# Nanobody design against a redoxin family protein

The target was a redoxin family protein from Actinomycetes.

Target sequence: MSLRAVSTLVAGAVLVLTGCSTGVADGDSEGSEGSTGDGSTGSVATPPETDLAFTAETLDGSPFDGETLAGRPAVLWFWAPWCPTCRAQAPGVSRLAEQYDGQVSVVGVGGLADEGDIRDFAVQVDGPTHLIDEDGEVWRHFGVTAQSTYLVLDADGGVVAEGYLDDHVLADKVEGLVG

Starting nanobody, numbered sequentially along its chain: QVQLVESGGGLVQAGGSLRLSCAASGNILGIDSMGWYRQTPGSQRELVATIIGFGTNSAGNTNYVDSVKGRFTISGDNAKNTVYLQMSSLKPEDTAVYYCNLKLHKPKSGDEIDYWGQGTQVTVSS

Structure prediction before any mutation:
Amino acid sequence: MSLRAVSTLVAGAVLVLTGCSTGVADGDSEGSEGSTGDGSTGSVATPPETDLAFTAETLDGSPFDGETLAGRPAVLWFWAPWCPTCRAQAPGVSRLAEQYDGQVSVVGVGGLADEGDIRDFAVQVDGPTHLIDEDGEVWRHFGVTAQSTYLVLDADGGVVAEGYLDDHVLADKVEGLVG
Amino acid sequence: QVQLVESGGGLVQAGGSLRLSCAASGNILGIDSMGWYRQTPGSQRELVATIIGFGTNSAGNTNYVDSVKGRFTISGDNAKNTVYLQMSSLKPEDTAVYYCNLKLHKPKSGDEIDYWGQGTQVTVSS
Repeated sequence: MSLRAVSTLVAGAVLVLTGCSTGVADGDSEGSEGSTGDGSTGSVATPPETDLAFTAETLDGSPFDGETLAGRPAVLWFWAPWCPTCRAQAPGVSRLAEQYDGQVSVVGVGGLADEGDIRDFAVQVDGPTHLIDEDGEVWRHFGVTAQSTYLVLDADGGVVAEGYLDDHVLADKVEGLVG
Repeated sequence: QVQLVESGGGLVQAGGSLRLSCAASGNILGIDSMGWYRQTPGSQRELVATIIGFGTNSAGNTNYVDSVKGRFTISGDNAKNTVYLQMSSLKPEDTAVYYCNLKLHKPKSGDEIDYWGQGTQVTVSS
């Protein structure tokens, strides 16, 4: 006799979506993990390279060419205006953008909301280049499915980290890429 | 459509270990968190652990109920859309049905949606 109770999942609305996140990198083989940020330990595989061939609109209404990120480390920050974690990340992202101005591209990608809400949040966060991604094209391009996500790229477009990072962890990874 | 499939439950002696897995599939956008809850008959479903933001070189941000801290570890594998609950030093009071949870926010509105797995039984014998 099964002792498994049938779940009484009376969650909120059921959302059925088509569409698929595409990973920003192919599968990889890596050596060790842990605190080894620099030099990637000379592992068996190089970091997967991300595709920077995208376009977007900046907060100022200017076109943004993703290819301009090539040749320099980058931090892409994917956020939504209703996201409390994203609001908590904003001061740290601003500080990084100021600290590494001219050395690291710090780009905010606002999404998962109406354009007006995205713009209202973005104007409160100084430092990053802000992309307004109401339709989710940039999010989809990088296969990002969660707000409060960082994508940290080295100068060759290799994926150094992806996901949530505490402020000091993000700062350490960026420092390792510059120095 | 979002589906969550749990595995890894079973019967284990007190002090033993189990590893639960939850594979998420479907069009998943706006993830707030993934996690594990547990429930015994006649009780409310209790939070066990949550995780957000795991990925390449990121362990994510985790949270645990006090009764499992130091014994349970939640982790994830972004490439497999899977979260794990490593349970060690199991006690009879850990006996429950364990449910995987995925919490999303709808784009635009930000309204919360919860998805739940069917549950997997964990039984810890003394």

All structures here were predicted, and every judgment about binding was computed from them rather than measured.

## 1. S to R at position 58

Changing S to R at position 58, in the binder's CDR2, was predicted to impair binding. The serine had hydrogen-bonded to the backbone of target Y164, in a loop, whereas the mutant could not be placed reliably on the target. A long, charged side chain probably fitted poorly so close to the target's main chain. The starting design remained the incumbent, the best design so far.

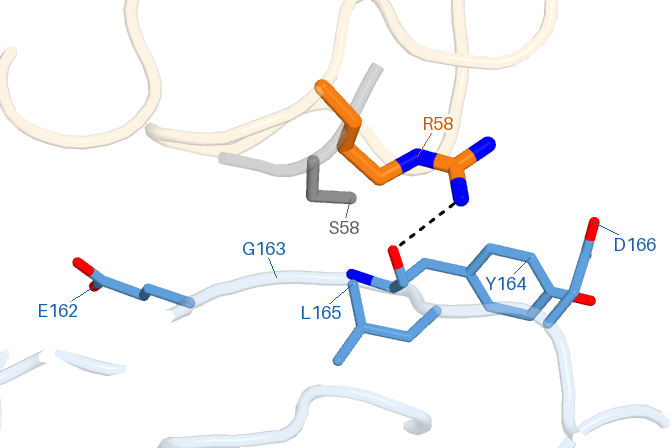
S to R at position 58 near target E162, G163, Y164, L165 and D166, with the old side chain in gray, the new one in orange and target residues in blue. Each close-up shows one of several predicted models, with close polar atoms joined by dashes; only those that persist from model to model count as bonds in the text.

## 2. G to P at position 55

The substitution of G to P at position 55, in CDR2, was disfavored by the calculation. Glycine had only grazed target E162, and with proline no dependable binding arrangement emerged. Proline restricts the backbone, so it may have excluded a loop shape that glycine allowed.

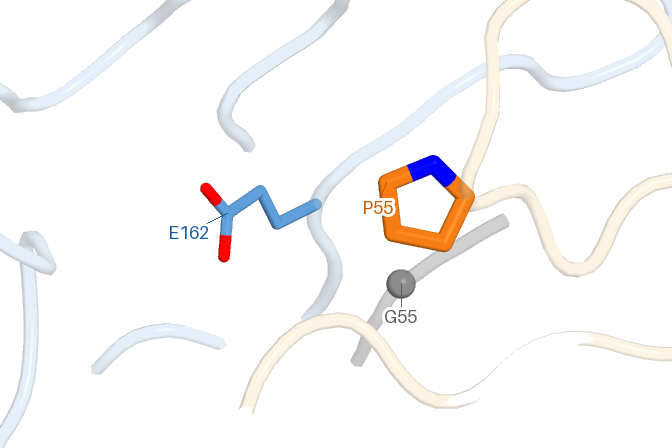
G to P at position 55 beside target E162, with the mutant laid onto the earlier design's pose.

## 3. D to S at position 114

With D to S at position 114, in CDR3, predicted affinity was about the same. Neither residue made a lasting contact with the target, although the binder's placement shifted. The negative charge there apparently mattered little, and the incumbent stayed.

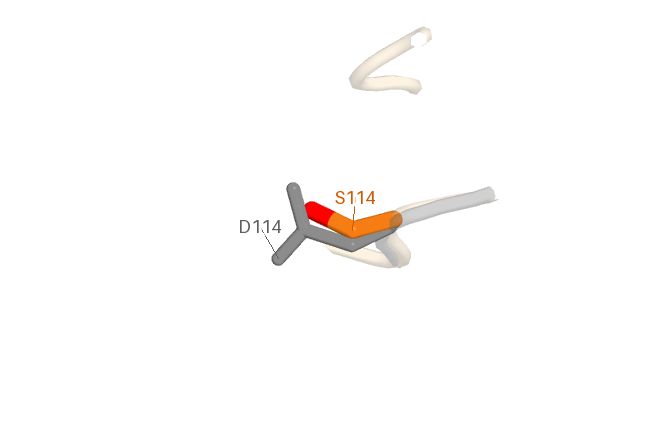
D to S at position 114, with the old binder laid onto the new pose and no target residue near enough to draw.

## 4. G to D at position 30

Computed binding went down sharply with G to D at position 30, in CDR1. The glycine's backbone had hydrogen-bonded to the backbone of target T145, and the mutant had no convincing position on the target. Such pairing brings two main chains close together, so aspartate may have lacked room or disturbed the required backbone geometry.

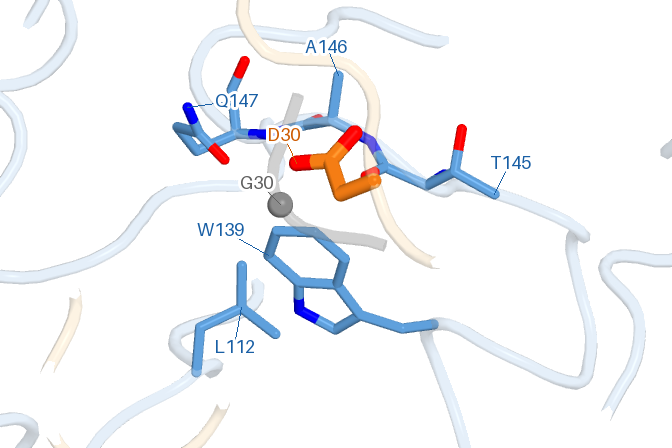
G to D at position 30 near target L112, W139, T145, A146 and Q147, with the mutant laid onto the earlier design's pose.

## 5. I to F at position 113

Changing I to F at position 113, in CDR3, left computed binding essentially level. The binder moved, but neither side chain engaged the target consistently. The aromatic ring seemingly found no surface to settle against, and it was not kept.

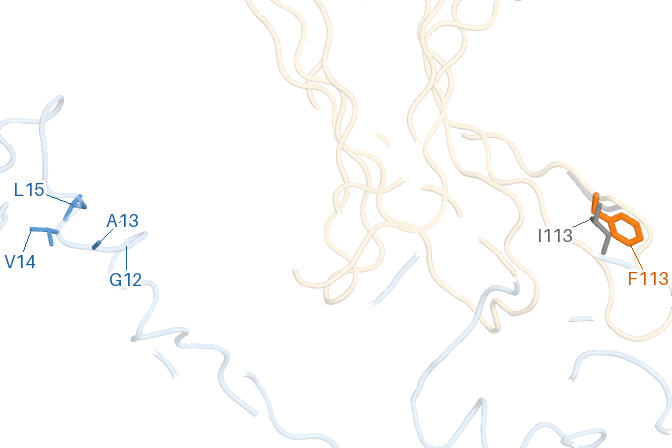
I to F at position 113, with target G12, A13, V14 and L15.

## 6. I to W at position 28

Predicted affinity was lower after I to W at position 28, in CDR1. Isoleucine had lightly brushed target T145, while the tryptophan mutant's placement was uncertain. So faint a contact did not explain the loss, though the bulky ring might have disturbed the neighboring stretch of CDR1 that paired with the target's backbone.

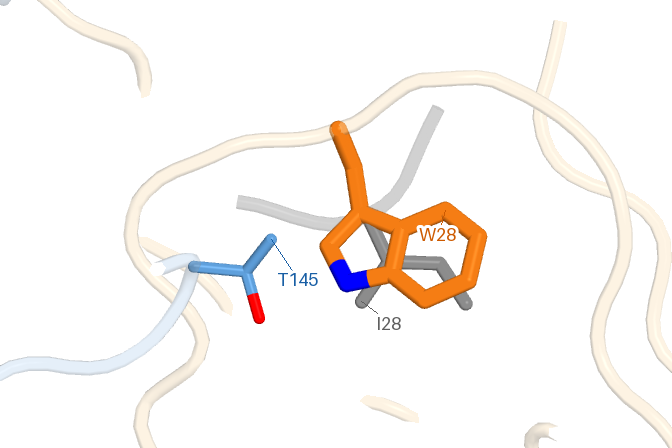
I to W at position 28, beside target T145.

## 7. I to L at position 113

The calculation was indifferent to I to L at position 113, in CDR3. The pose shifted, yet leucine, like isoleucine and phenylalanine, formed no persistent target contact. Hydrophobic shape appeared unimportant here, and the starting design was still the incumbent.

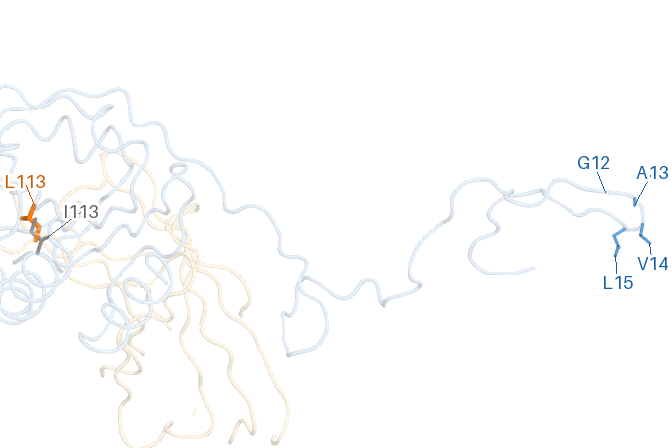
I to L at position 113, with target G12, A13, V14 and L15.

## 8. K to R at position 108

The substitution of K to R at position 108, in CDR3, was expected to leave affinity much as it was. Lysine had packed against target A113 and D114 and formed salt bridges with target D114 and E134. Arginine kept the contacts with target D114 and a backbone hydrogen bond with target L112, but lost those with A113 and E134.

As the binder shifted, its framework residue N78 gained a hydrogen bond to target E162. Gains and losses may have balanced, with either positive side chain suiting this acidic patch. Lysine was retained.

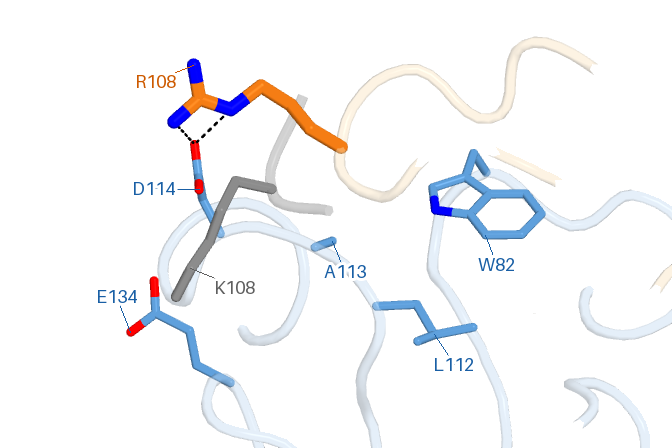
K to R at position 108, among target W82, L112, A113, D114 and E134.

## 9. G to S at position 110

Changing G to S at position 110, in CDR3, was predicted to improve binding. Glycine had scarcely reached target W82, whereas serine packed against this loop residue. A small side chain plausibly gave the broad tryptophan ring more surface to meet.

The pose also changed. Binder I52 gained packing against target A146, binder P107 lost its packing against target L112, and binder K108 lost both its backbone hydrogen bond with target L112 and its packing against target D114. This mutant became the incumbent, carrying S110 forward.

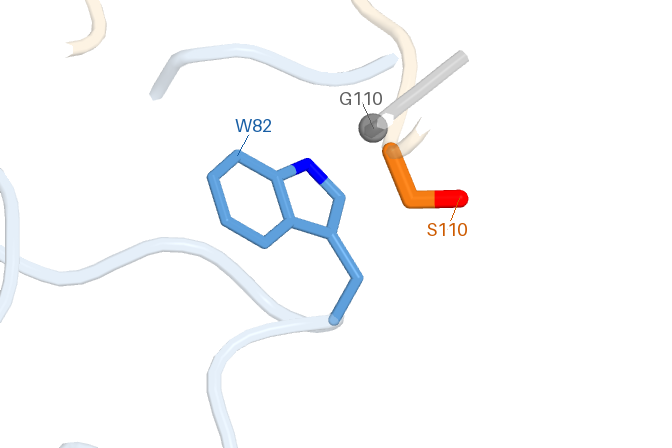
G to S at position 110, beside target W82.

## 10. D to E at position 32

Computed binding went up with D to E at position 32, in CDR1. Both acids made only marginal contact with target Q147, and binder I52 lost its packing against target A146 as the pose shifted. The contacts did not account for the gain. The new incumbent carried E32 and S110.

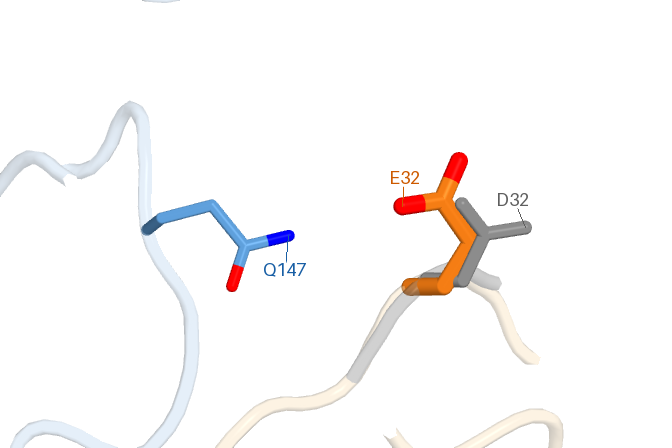
D to E at position 32 beside target Q147, with the old binder laid onto the new pose.

## 11. G to D at position 55

The substitution of G to D at position 55, in CDR2, was expected to reduce affinity. Where glycine had merely skimmed target E162, aspartate packed against target G163 and Y164 and hydrogen-bonded to the Y164 backbone. However, the binder shifted, and its T56 lost the backbone pairing with target E162, a strand residue.

Added local contacts thus did not guarantee a better design. Together with the proline result, this suggested that the loop relied on glycine's flexibility or small size. The incumbent kept G55.

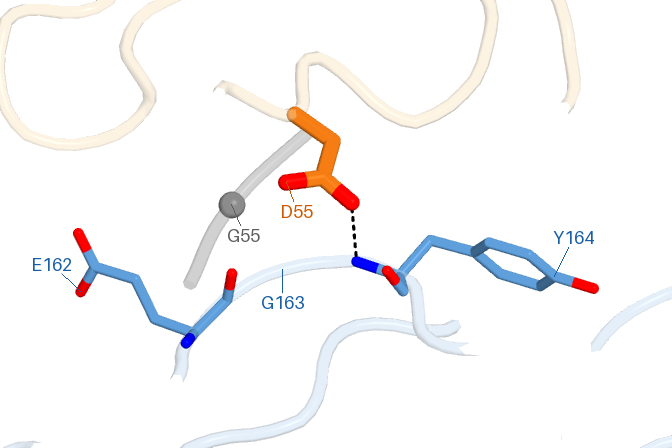
G to D at position 55 near target E162, G163 and Y164, with the old binder laid onto the new pose.

## 12. T to K at position 56

Predicted affinity hardly moved with T to K at position 56, in CDR2. Lysine preserved threonine's packing against target V159 and its backbone pairing with target E162, and added a hydrogen bond to the V159 backbone. In the shifted pose, binder I52 again met target A146. The position probably contributed mainly through its backbone, which either residue could supply. T56 stayed.

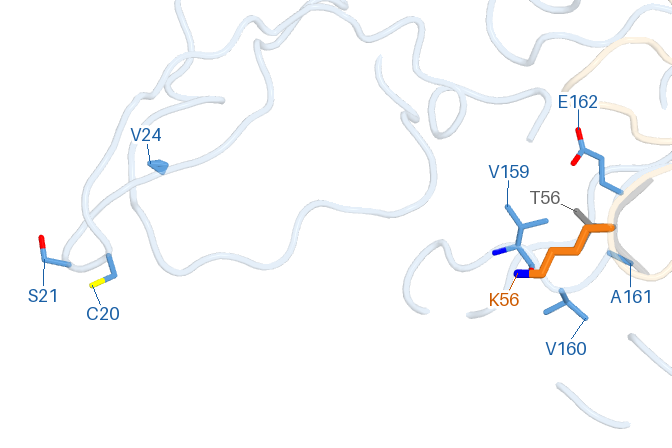
T to K at position 56, with target C20, S21, V24 and V159 through E162.

## 13. E to L at position 32

Changing E to L at position 32, in CDR1, was strongly disfavored by the calculation. Glutamate had only just touched target Q147, yet with leucine no trustworthy pose was found. That light contact could not explain so large an effect. Since both acids supported a defined complex, the site may have needed a polar or negative side chain. E32 was retained.

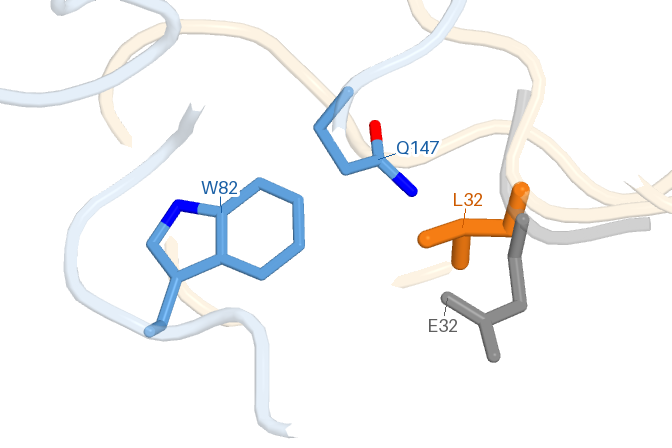
E to L at position 32 near target W82 and Q147, with the mutant laid onto the earlier design's pose.

## 14. S to A at position 110

Computed binding held roughly steady with S to A at position 110, in CDR3. Despite a shift in pose, alanine packed against target W82 as serine had. This suggested that the earlier gain over glycine came from having a small side chain, with the hydroxyl adding little. The incumbent kept S110.

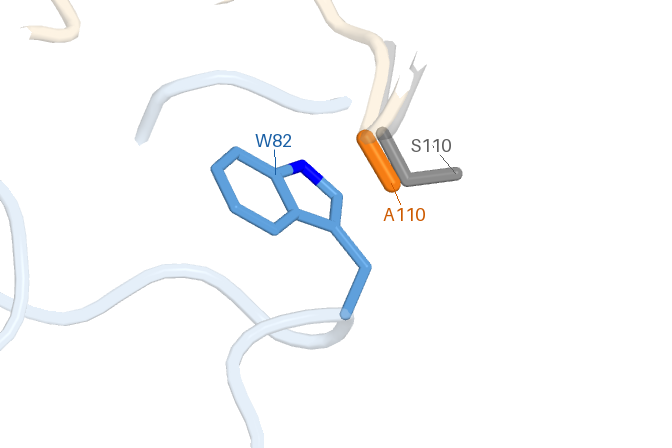
S to A at position 110, beside target W82.

## 15. N to L at position 57

Predicted affinity was higher with N to L at position 57, in CDR2. Asparagine had hydrogen-bonded to the backbone of target V160 and packed against target A161. Leucine gave up that bond but lay against target A161, L165 and V169, a nonpolar patch spanning strand, loop and helix.

Covering this patch probably outweighed the lost polar contact. With the accompanying shift, the backbone of binder T56 gained a hydrogen bond to target E162, and binder N78 packed against the same residue. This mutant became the incumbent.

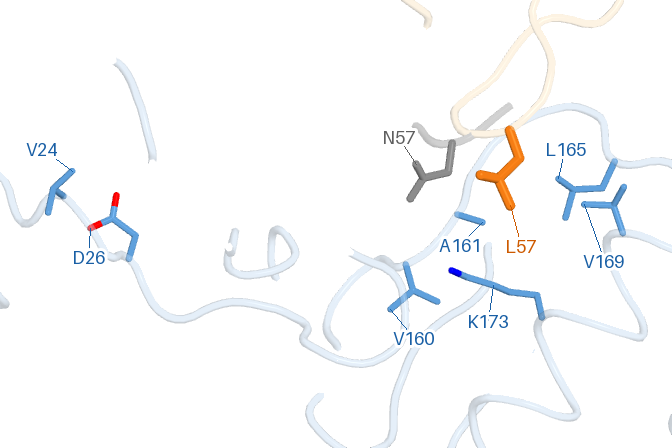
N to L at position 57, with target V24, D26, V160, A161, L165, V169 and K173.

## The resulting design

The best design overall combined D to E at position 32, N to L at position 57 and G to S at position 110. Its predicted binding was far better than that of the starting nanobody, and its interface was modelled with confidence.

Final sequence: QVQLVESGGGLVQAGGSLRLSCAASGNILGIESMGWYRQTPGSQRELVATIIGFGTLSAGNTNYVDSVKGRFTISGDNAKNTVYLQMSSLKPEDTAVYYCNLKLHKPKSSDEIDYWGQGTQVTVSS

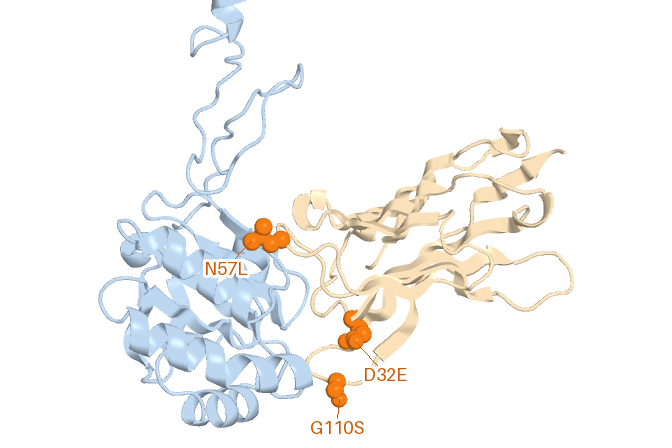
The whole final complex, with the target in pale blue, the binder in pale orange and the side chains that differ from the start as orange spheres.

## What this target wants from a binder

In CDR1, the predictions favored G30 and I31 pairing their backbones with target T145, flanked by I28 against that threonine and L29 against target L112 and W139. At binder position 32 they preferred an acid, glutamate over aspartate.

In CDR2, they favored glycine at position 55, backbone pairing with target E162 from threonine or lysine at 56, and hydrophobic leucine at 57 against target A161, L165 and V169. The binder's small S58 rested on target Y164, while its framework N78 also engaged target E162.

In CDR3, the favored design had a positive side chain at position 108 beside the target's acidic loop residues. Binder H105 packed against target W82, as did serine or alanine at 110. Binder positions 113 and 114 were insensitive to the substitutions tried.

The predictions argued against tryptophan at binder position 28, arginine at 58, and proline or aspartate at 55, and most strongly against aspartate at 30 and leucine at 32.